Student: The target is a thioredoxin-dependent peroxiredoxin from Bacteroidota: MNTLKKGDKAPDFKVNDQDGNSINSEDYKGKKWIVFFYPKASTPGCTAEACNLRDNYEELQKQGYELVGVSADSEKRQKNFKEKYKLPFPLLADENKEVINAFGVWGPKKFMGREFDGIHRTTFVIDETGTIVRVIDKVKTKDHAAQILD

The starting nanobody, numbered sequentially like the target, is: EVQLVESGGGLVQPGGSLRLSCAASGFDFEDINMGWFRQAPGQEREFVALILAYTGSTDYSDSARGRFTISRDNAKNTVYLQMNSLKPEDTGVYFCAARSADVTGTSGKYLYWGQGTQVTVSS

Backbone model:
Amino acid sequence: MNTLKKGDKAPDFKVNDQDGNSINSEDYKGKKWIVFFYPKASTPGCTAEACNLRDNYEELQKQGYELVGVSADSEKRQKNFKEKYKLPFPLLADENKEVINAFGVWGPKKFMGREFDGIHRTTFVIDETGTIVRVIDKVKTKDHAAQILD
Amino acid sequence: EVQLVESGGGLVQPGGSLRLSCAASGFDFEDINMGWFRQAPGQEREFVALILAYTGSTDYSDSARGRFTISRDNAKNTVYLQMNSLKPEDTGVYFCAARSADVTGTSGKYLYWGQGTQVTVSS
């Protein structure tokens, strides 16, 4: 698994959000932004992470951050997730794993001594030049905003 | 309050079939990797089959491949093991096992077990 690291450029992408709106990575140039990858919409860990970011959204915005969530869920599942938990940021429906693979967060996981591929929960902090300045790969789902603001 | 309740075990003749069920509660079932283990008398518990959350990918032990099929019904919070062409060596207690597919935090580290259901294959 070749996860992007501090100093790498954020990859270009164009993927729909939960409402079918095309989200182009070019629109974030000149802005600080956070891309957080989660395994599956509406699951306990993903909900905890997204809700923590929601509850701290005002402070993240004060620090100049735009937020984008990404998983391989459909637009419908992302929309249900966003609406149910009143999430104030877009959720990308990356069903083809274009963004997931570009950031290198698709890779092996283990269960019962067997390996299988999946999304590794990872957050990237990206500066105004499009450069990754921080990678958080040990996400504390109930305290994730604090990790970002640290 | 995680609970796994197996059912469907019993006595069957060689060559017969059984379908085991495992009803899961206390989870968000869509987030759970599920599997089956078995234990014969005097033996260690051995892997039989697994099915992953999200992708639904499956894997089997060599002894189960081709004869057993694991499946899941997310609407019923239930995982199944269809066992065909049963042999006396399949005799044992079959346990359902589950773990959160989320690898972060502490919730993804603990494997939960059911109570087991007896399968006896005897002529």
């Amino acid at each position: 698994m070749n996860t992007l690291k501090k100093g790498d450029k954020a990859p270009d992408f164009k993927v729909n959000d939960q409402d079918g709106n095309s989200i182009n990575s070019e629109d974030y140039k000149g802005k600080k932004w956070i891309v957080f990858f989660y395994p599956k919409a509406s699951t306990p860990g993903c909900t905890a992470e997204a809700c923590n970011l929601r509850d701290n959204y005002e402070e993240l915005q004060k620090q100049g951050y735009e937020l984008v969530g990404v998983s391989a869920d459909s637009e419908k599942r992302q929309k249900n997730f966003k609406e149910k938990y009143k999430l104030p940021f877009p959720l990308l429906a990356d069903e083809n794993k274009e963004v997931i693979n570009a950031f290198g967060v698709w890779g092996p996981k283990k269960f019962m001594g067997r390996e299988f591929d999946g999304i590794h929960r990872t957050t990237f902090v990206i500066d105004e030049t499009g450069t990754i300045v921080r990678v958080i790969d040990k996400v504390k789902t109930k305290d994730h905003a604090a990790q970002i603001l640290d | 309050e995680v609970q796994l309740v197996e059912s469907g075990g019993g006595l069957v003749q060689p060559g017969g079939s059984l379908r085991l069920s495992c009803a899961a509660s206390g989870f968000d079932f869509e987030d759970i990797n599920m599997g089956w283990f078995r234990q014969a008398p005097g033996q260690e518990r051995e892997f039989v089959a697994l099915i992953l959350a999200y992708t639904g990918s499956t894997d089997y032990s060599d002894s189960a491949r081709g004869r057993f099929t694991i499946s899941r019904d997310n609407a019923k919070n239930t995982v199944y093991l269809q066992m065909n062409s049963l042999k006396p060596e399949d005799t044992g207690v079959y346990f359902c096992a589950a773990r959160s597919a989320d690898v972060t935090g502490t919730s993804g580290k603990y494997l939960y077990w059911g109570q087991g259901t007896q399968v006896t294959v005897s002529s």

Tutor: Every structure and binding effect here is a computed prediction, not a laboratory measurement.

Student: Is M34V/T106D/L111F affinity-enhancing, affinity-reducing or neutral?

Tutor: Strongly enhancing, by prediction, so it becomes the current lead. Binder T106 has no steady contact, whereas D106 meets target K110 and M112 and hydrogen-bonds to the backbone of M112 and G113. Also in CDR3, L111F keeps target M112 and adds the target's own F111. In CDR1, M34V only grazes the target, while binder D59 loses target F116. The new hydrogen bonds and aromatic contact plausibly help, but no swap can take individual credit.

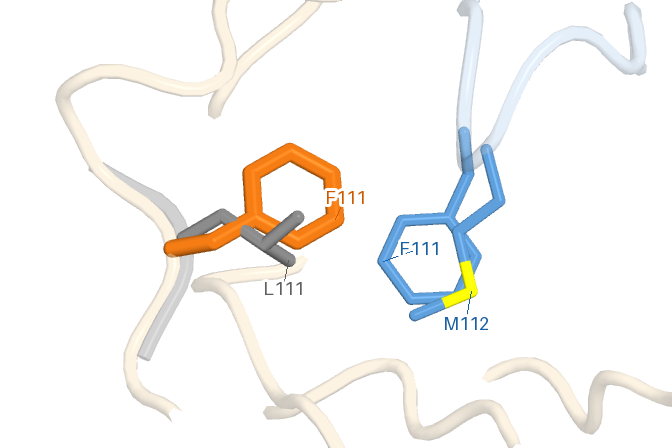
L111F beside target F111 and M112, with the old side chain gray, the new one orange and target residues blue. Throughout, dashed lines are the polar contacts of just the one model drawn; some don't hold up in repeat predictions, and the text doesn't count them.

Student: Does the binder attach better after N33I/D59Y/D106Y?

Tutor: No, it is predicted to attach far less well. In the lead, binder N33 touches target F111, D59 forms a salt bridge with target R114, and D106 bonds to the target backbone. The variant cannot be placed reliably. Losing both carboxylates may matter, though the swaps' effects cannot be separated.

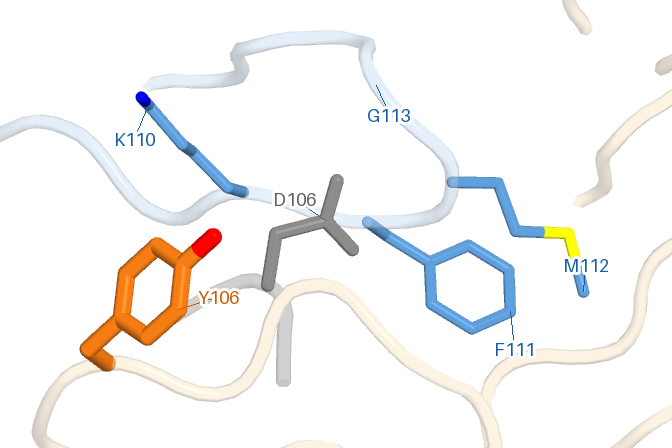
D106Y laid onto the earlier pose, beside target K110 through G113.

Student: Does D102Q damage binding?

Tutor: It does; predicted binding suffers badly. D102 in CDR3 forms a salt bridge with target R121, and the variant has no dependable pose. Glutamine is polar but neutral, which suggests that the charge matters.

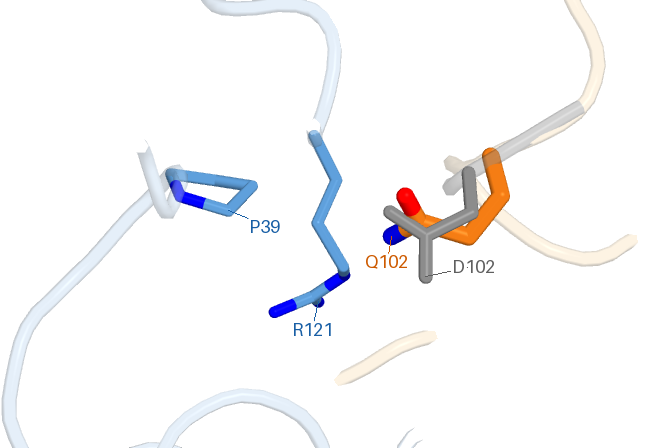
D102Q laid onto the earlier pose, near target P39 and R121.

Student: How would you categorise D31I?

Tutor: As sharply reducing predicted affinity. In the lead, CDR1's D31 rests against target P44 and hydrogen-bonds to the backbone of G45. An isoleucine side chain cannot make that bond, a possible cause, although the new arrangement is uncertain.

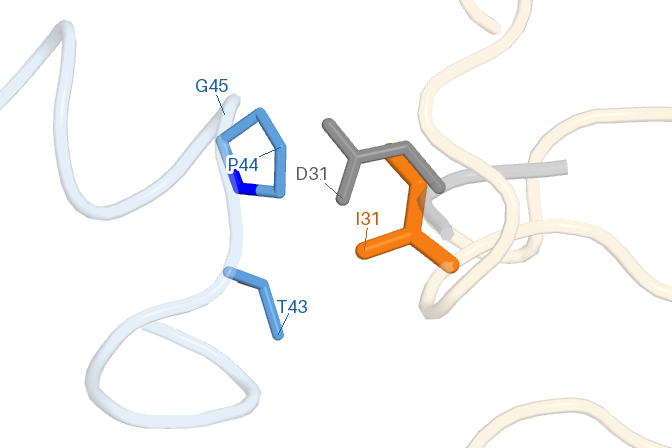
D31I near target T43, P44 and G45.

Student: Is attachment better with Y54L/D102E/T104M?

Tutor: No, it is expected to be much weaker. Y54 in CDR2 normally lies against target P39, K40 and T43, binder D102 pairs with target R121, and binder T104 meets target K109, K110 and H120. No trustworthy pose emerges. Glutamate keeps the charge, but this combination cannot tell us whether its extra length is tolerated.

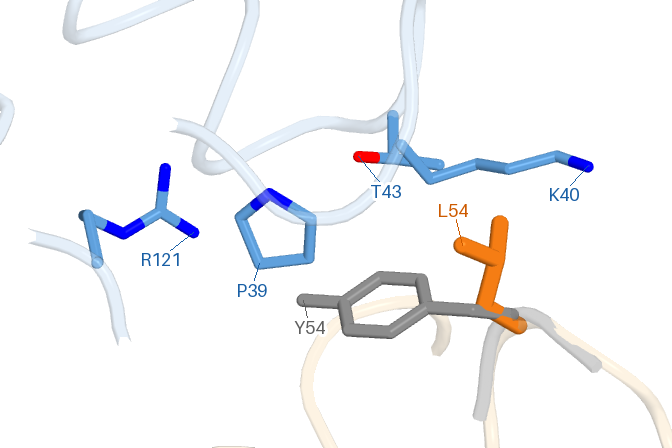
Y54L laid onto the earlier pose, near target P39, K40, T43 and R121.

Student: Does T104V harm binding?

Tutor: It doesn't; predicted binding improves, and this becomes the current lead. Valine keeps this CDR3 position's backbone-to-backbone hydrogen bond with target K110 and its contact with H120, while losing K109. It has threonine's branched shape with a methyl replacing the hydroxyl, so the site may prefer a compact nonpolar group.

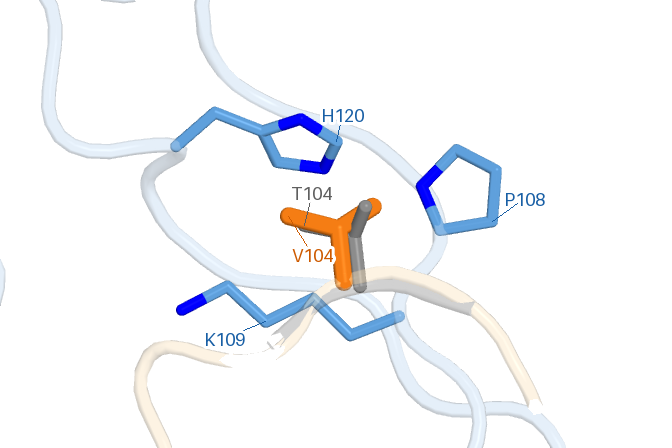
T104V near target P108, K109 and H120.

Student: Which category does Y110D fall into?

Tutor: Affinity-enhancing, as modelled, so the current lead takes on this swap. Neither residue at this CDR3 position contacts the target steadily. Elsewhere, binder Y54 gains a backbone hydrogen bond to target K40. The effect may be indirect; local contacts don't explain it.

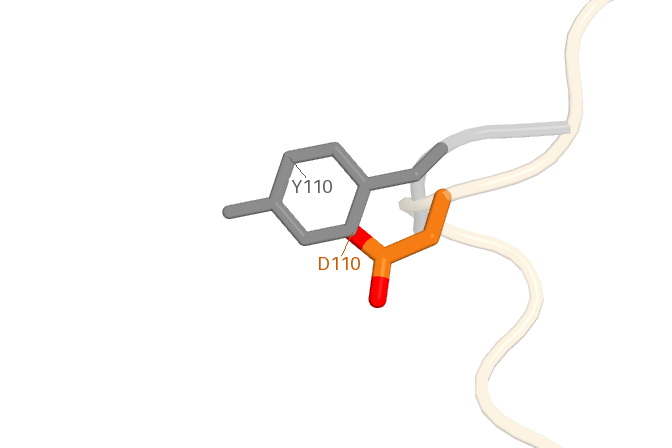
Y110D, with no target residue close enough to draw.

Student: Does the binder hold on better with G35I?

Tutor: No, its computed hold is far weaker. G35 in CDR1 only brushes target F111 and M112. Isoleucine contacts both, and binder D59 regains target F116. However, binder F47 loses target M112, binder L50 loses target R114, and Y54's bond to target K40 disappears. The added bulk seems to unsettle its neighbours.

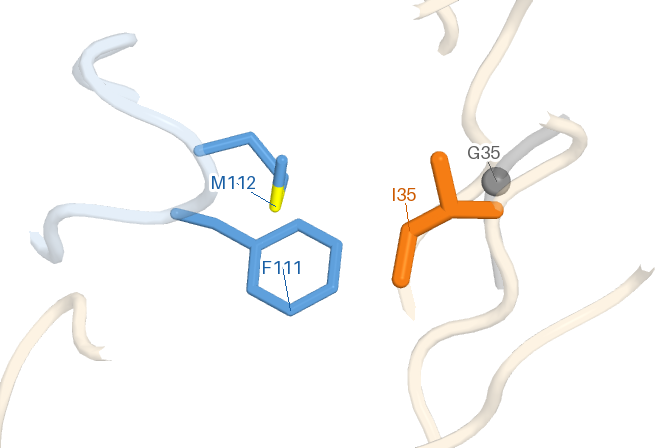
G35I beside target F111 and M112.

Student: Assess whether E30I damages binding.

Tutor: It does; modelled binding suffers greatly. This CDR1 position trades target P44 for T43. Binder V104 picks up target K109, but binder D31 and Y54 lose their hydrogen bonds to target G45 and K40, which may outweigh that gain.

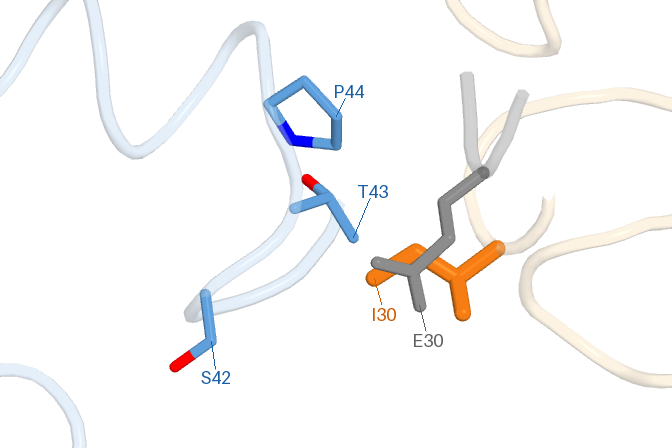
E30I near target S42, T43 and P44.

Student: How does G35D affect affinity?

Tutor: It greatly reduces predicted affinity. Binder G35 sits just beside target F111 and M112, and with aspartate there the pose becomes uncertain. Since both a greasy and a charged replacement fare badly, there is probably little room.

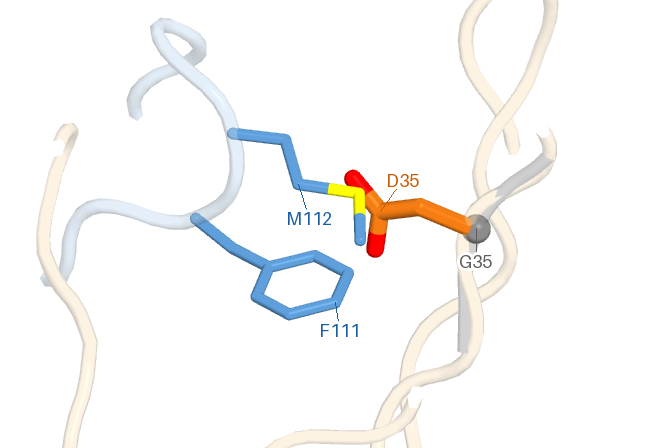
G35D laid onto the earlier pose, beside target F111 and M112.

Student: Does D31Q make the binder attach better?

Tutor: No, predicted attachment is far poorer. Glutamine keeps both the contact with target P44 and the bond to G45, though binder E30 loses P44. That hardly explains so large a drop. Aspartate's charge or shorter reach may suit this helical spot.

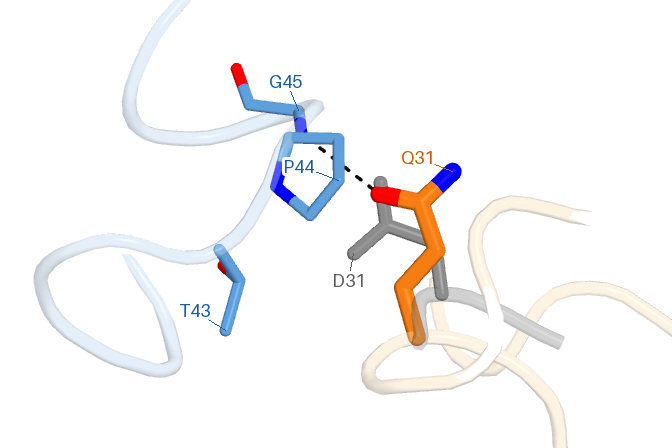
D31Q near target T43, P44 and G45.

Student: Is D31T damaging?

Tutor: Yes, severely, in the prediction. With no reliable pose, the contacts with target P44 and G45 cannot be followed. Taken with isoleucine and glutamine, it suggests that neither a nonpolar nor a neutral polar group replaces this aspartate.

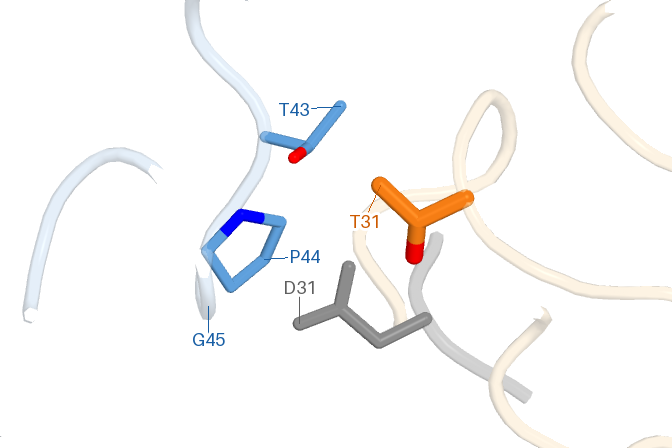
D31T near target T43, P44 and G45.

Student: How would you class Y54Q?

Tutor: Strongly affinity-reducing, as computed. The binder's tyrosine spans target P39, K40 and T43, while the variant's placement is unresolved. Aromatic rings sit well against proline and lysine's hydrocarbon stem, so glutamine may lack the necessary broad face.

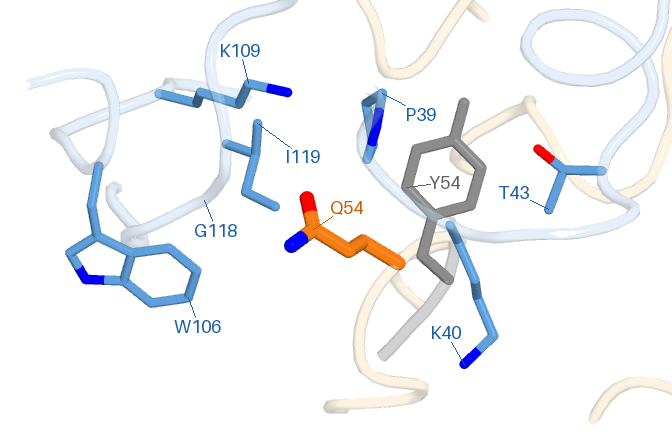
Y54Q with nearby target residues, including P39, K40 and T43.

Student: Is attachment better after E30Y/Y54M/R99F?

Tutor: No, it is predicted to be far worse. The swaps replace binder E30 beside target P44, the Y54 ring, and CDR3's R99, which touches target F111 and hydrogen-bonds to the K110 backbone. Phenylalanine's side chain cannot make that bond, but with combined swaps and no credible pose, the cause stays open.

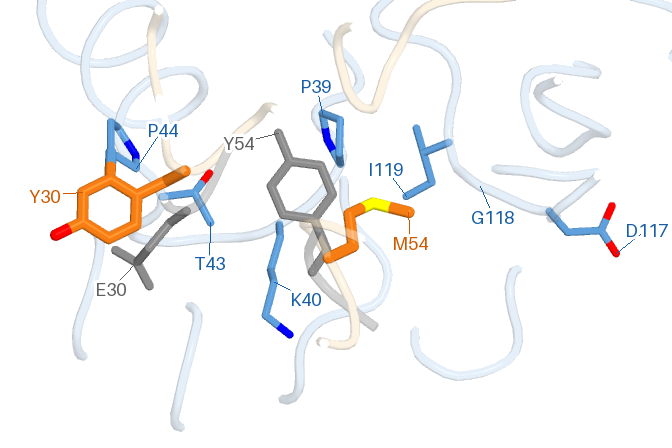
Y54M and E30Y with target residues including P39, K40, T43 and P44.

Student: Does L52V hurt binding?

Tutor: It does; expected binding falls steeply. L52 in CDR2 touches both target F111 and F116, whereas valine reaches only F116. Both side chains are hydrophobic, so length appears to matter.

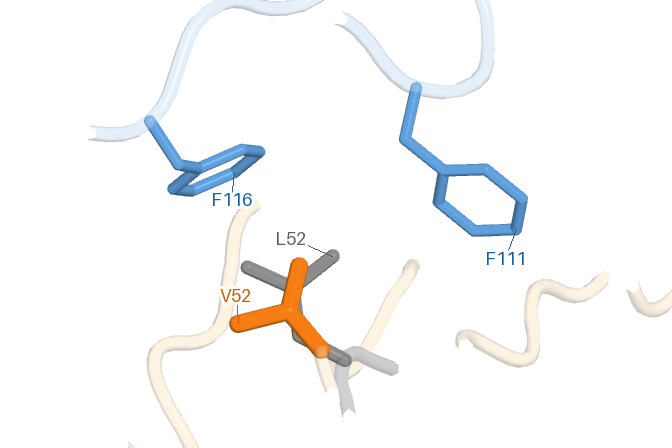
L52V beside target F111 and F116.

Student: How would you categorise D31H/V103W/G105D?

Tutor: As greatly reducing predicted affinity. Binder H31 touches target T43 and P44 but lacks the bond to G45, which binder D102 now makes. In CDR3, W103 and D105 only skim the target, like the residues they replace. Binder E30 loses target P44, and binder F47 and L50 lose target M112. This fits the other D31 swaps without isolating histidine's role.

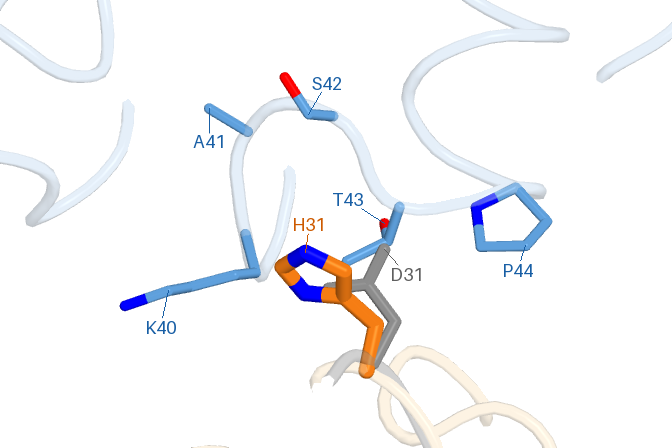
D31H near target K40 through P44, with the old binder laid onto the new pose.

Student: Which design is best overall?

Tutor: The one carrying M34V/T104V/T106D/Y110D/L111F. It is predicted to bind far better than the start, with a confidently modelled interface: EVQLVESGGGLVQPGGSLRLSCAASGFDFEDINVGWFRQAPGQEREFVALILAYTGSTDYSDSARGRFTISRDNAKNTVYLQMNSLKPEDTGVYFCAARSADVVGDSGKDFYWGQGTQVTVSS

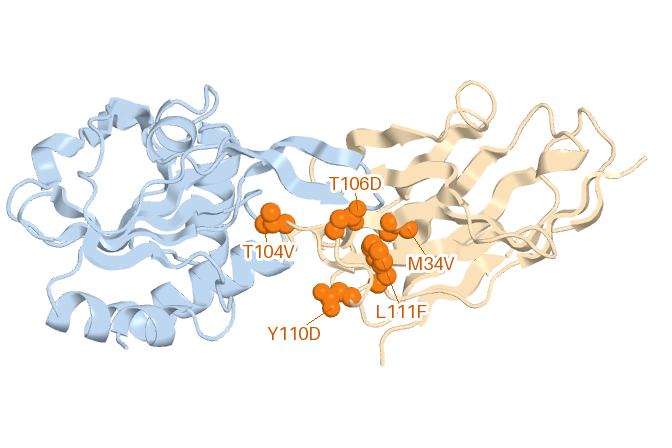
The final complex, with the target pale blue, the binder pale orange and side chains that differ from the start as orange spheres.

Student: What does this target want from a binder?

Tutor: The predictions favor hydrophobic cover over target F111, M112 and F116, supplied by binder F37, F47, L50, L52 and F111, with leucine's reach at position 52. They also favor an aromatic Y54 against target P39, K40 and T43, and a compact nonpolar V104 beside target H120.

Around these, they favor binder aspartates: D31 at the target's G45 backbone and D102 opposite target R121. Binder D59 opposite target R114, D106 at the target's M112 and G113 backbone, and R99 at its K110 backbone also look useful, though that evidence comes from combined swaps. Binder E30 is worth keeping beside target P44, and D110 is favored without any steady contact.

They argue against adding bulk at binder G35, shortening L52, removing the Y54 ring, or neutralising D31 or D102. A new contact is of little use if it costs the ones around it.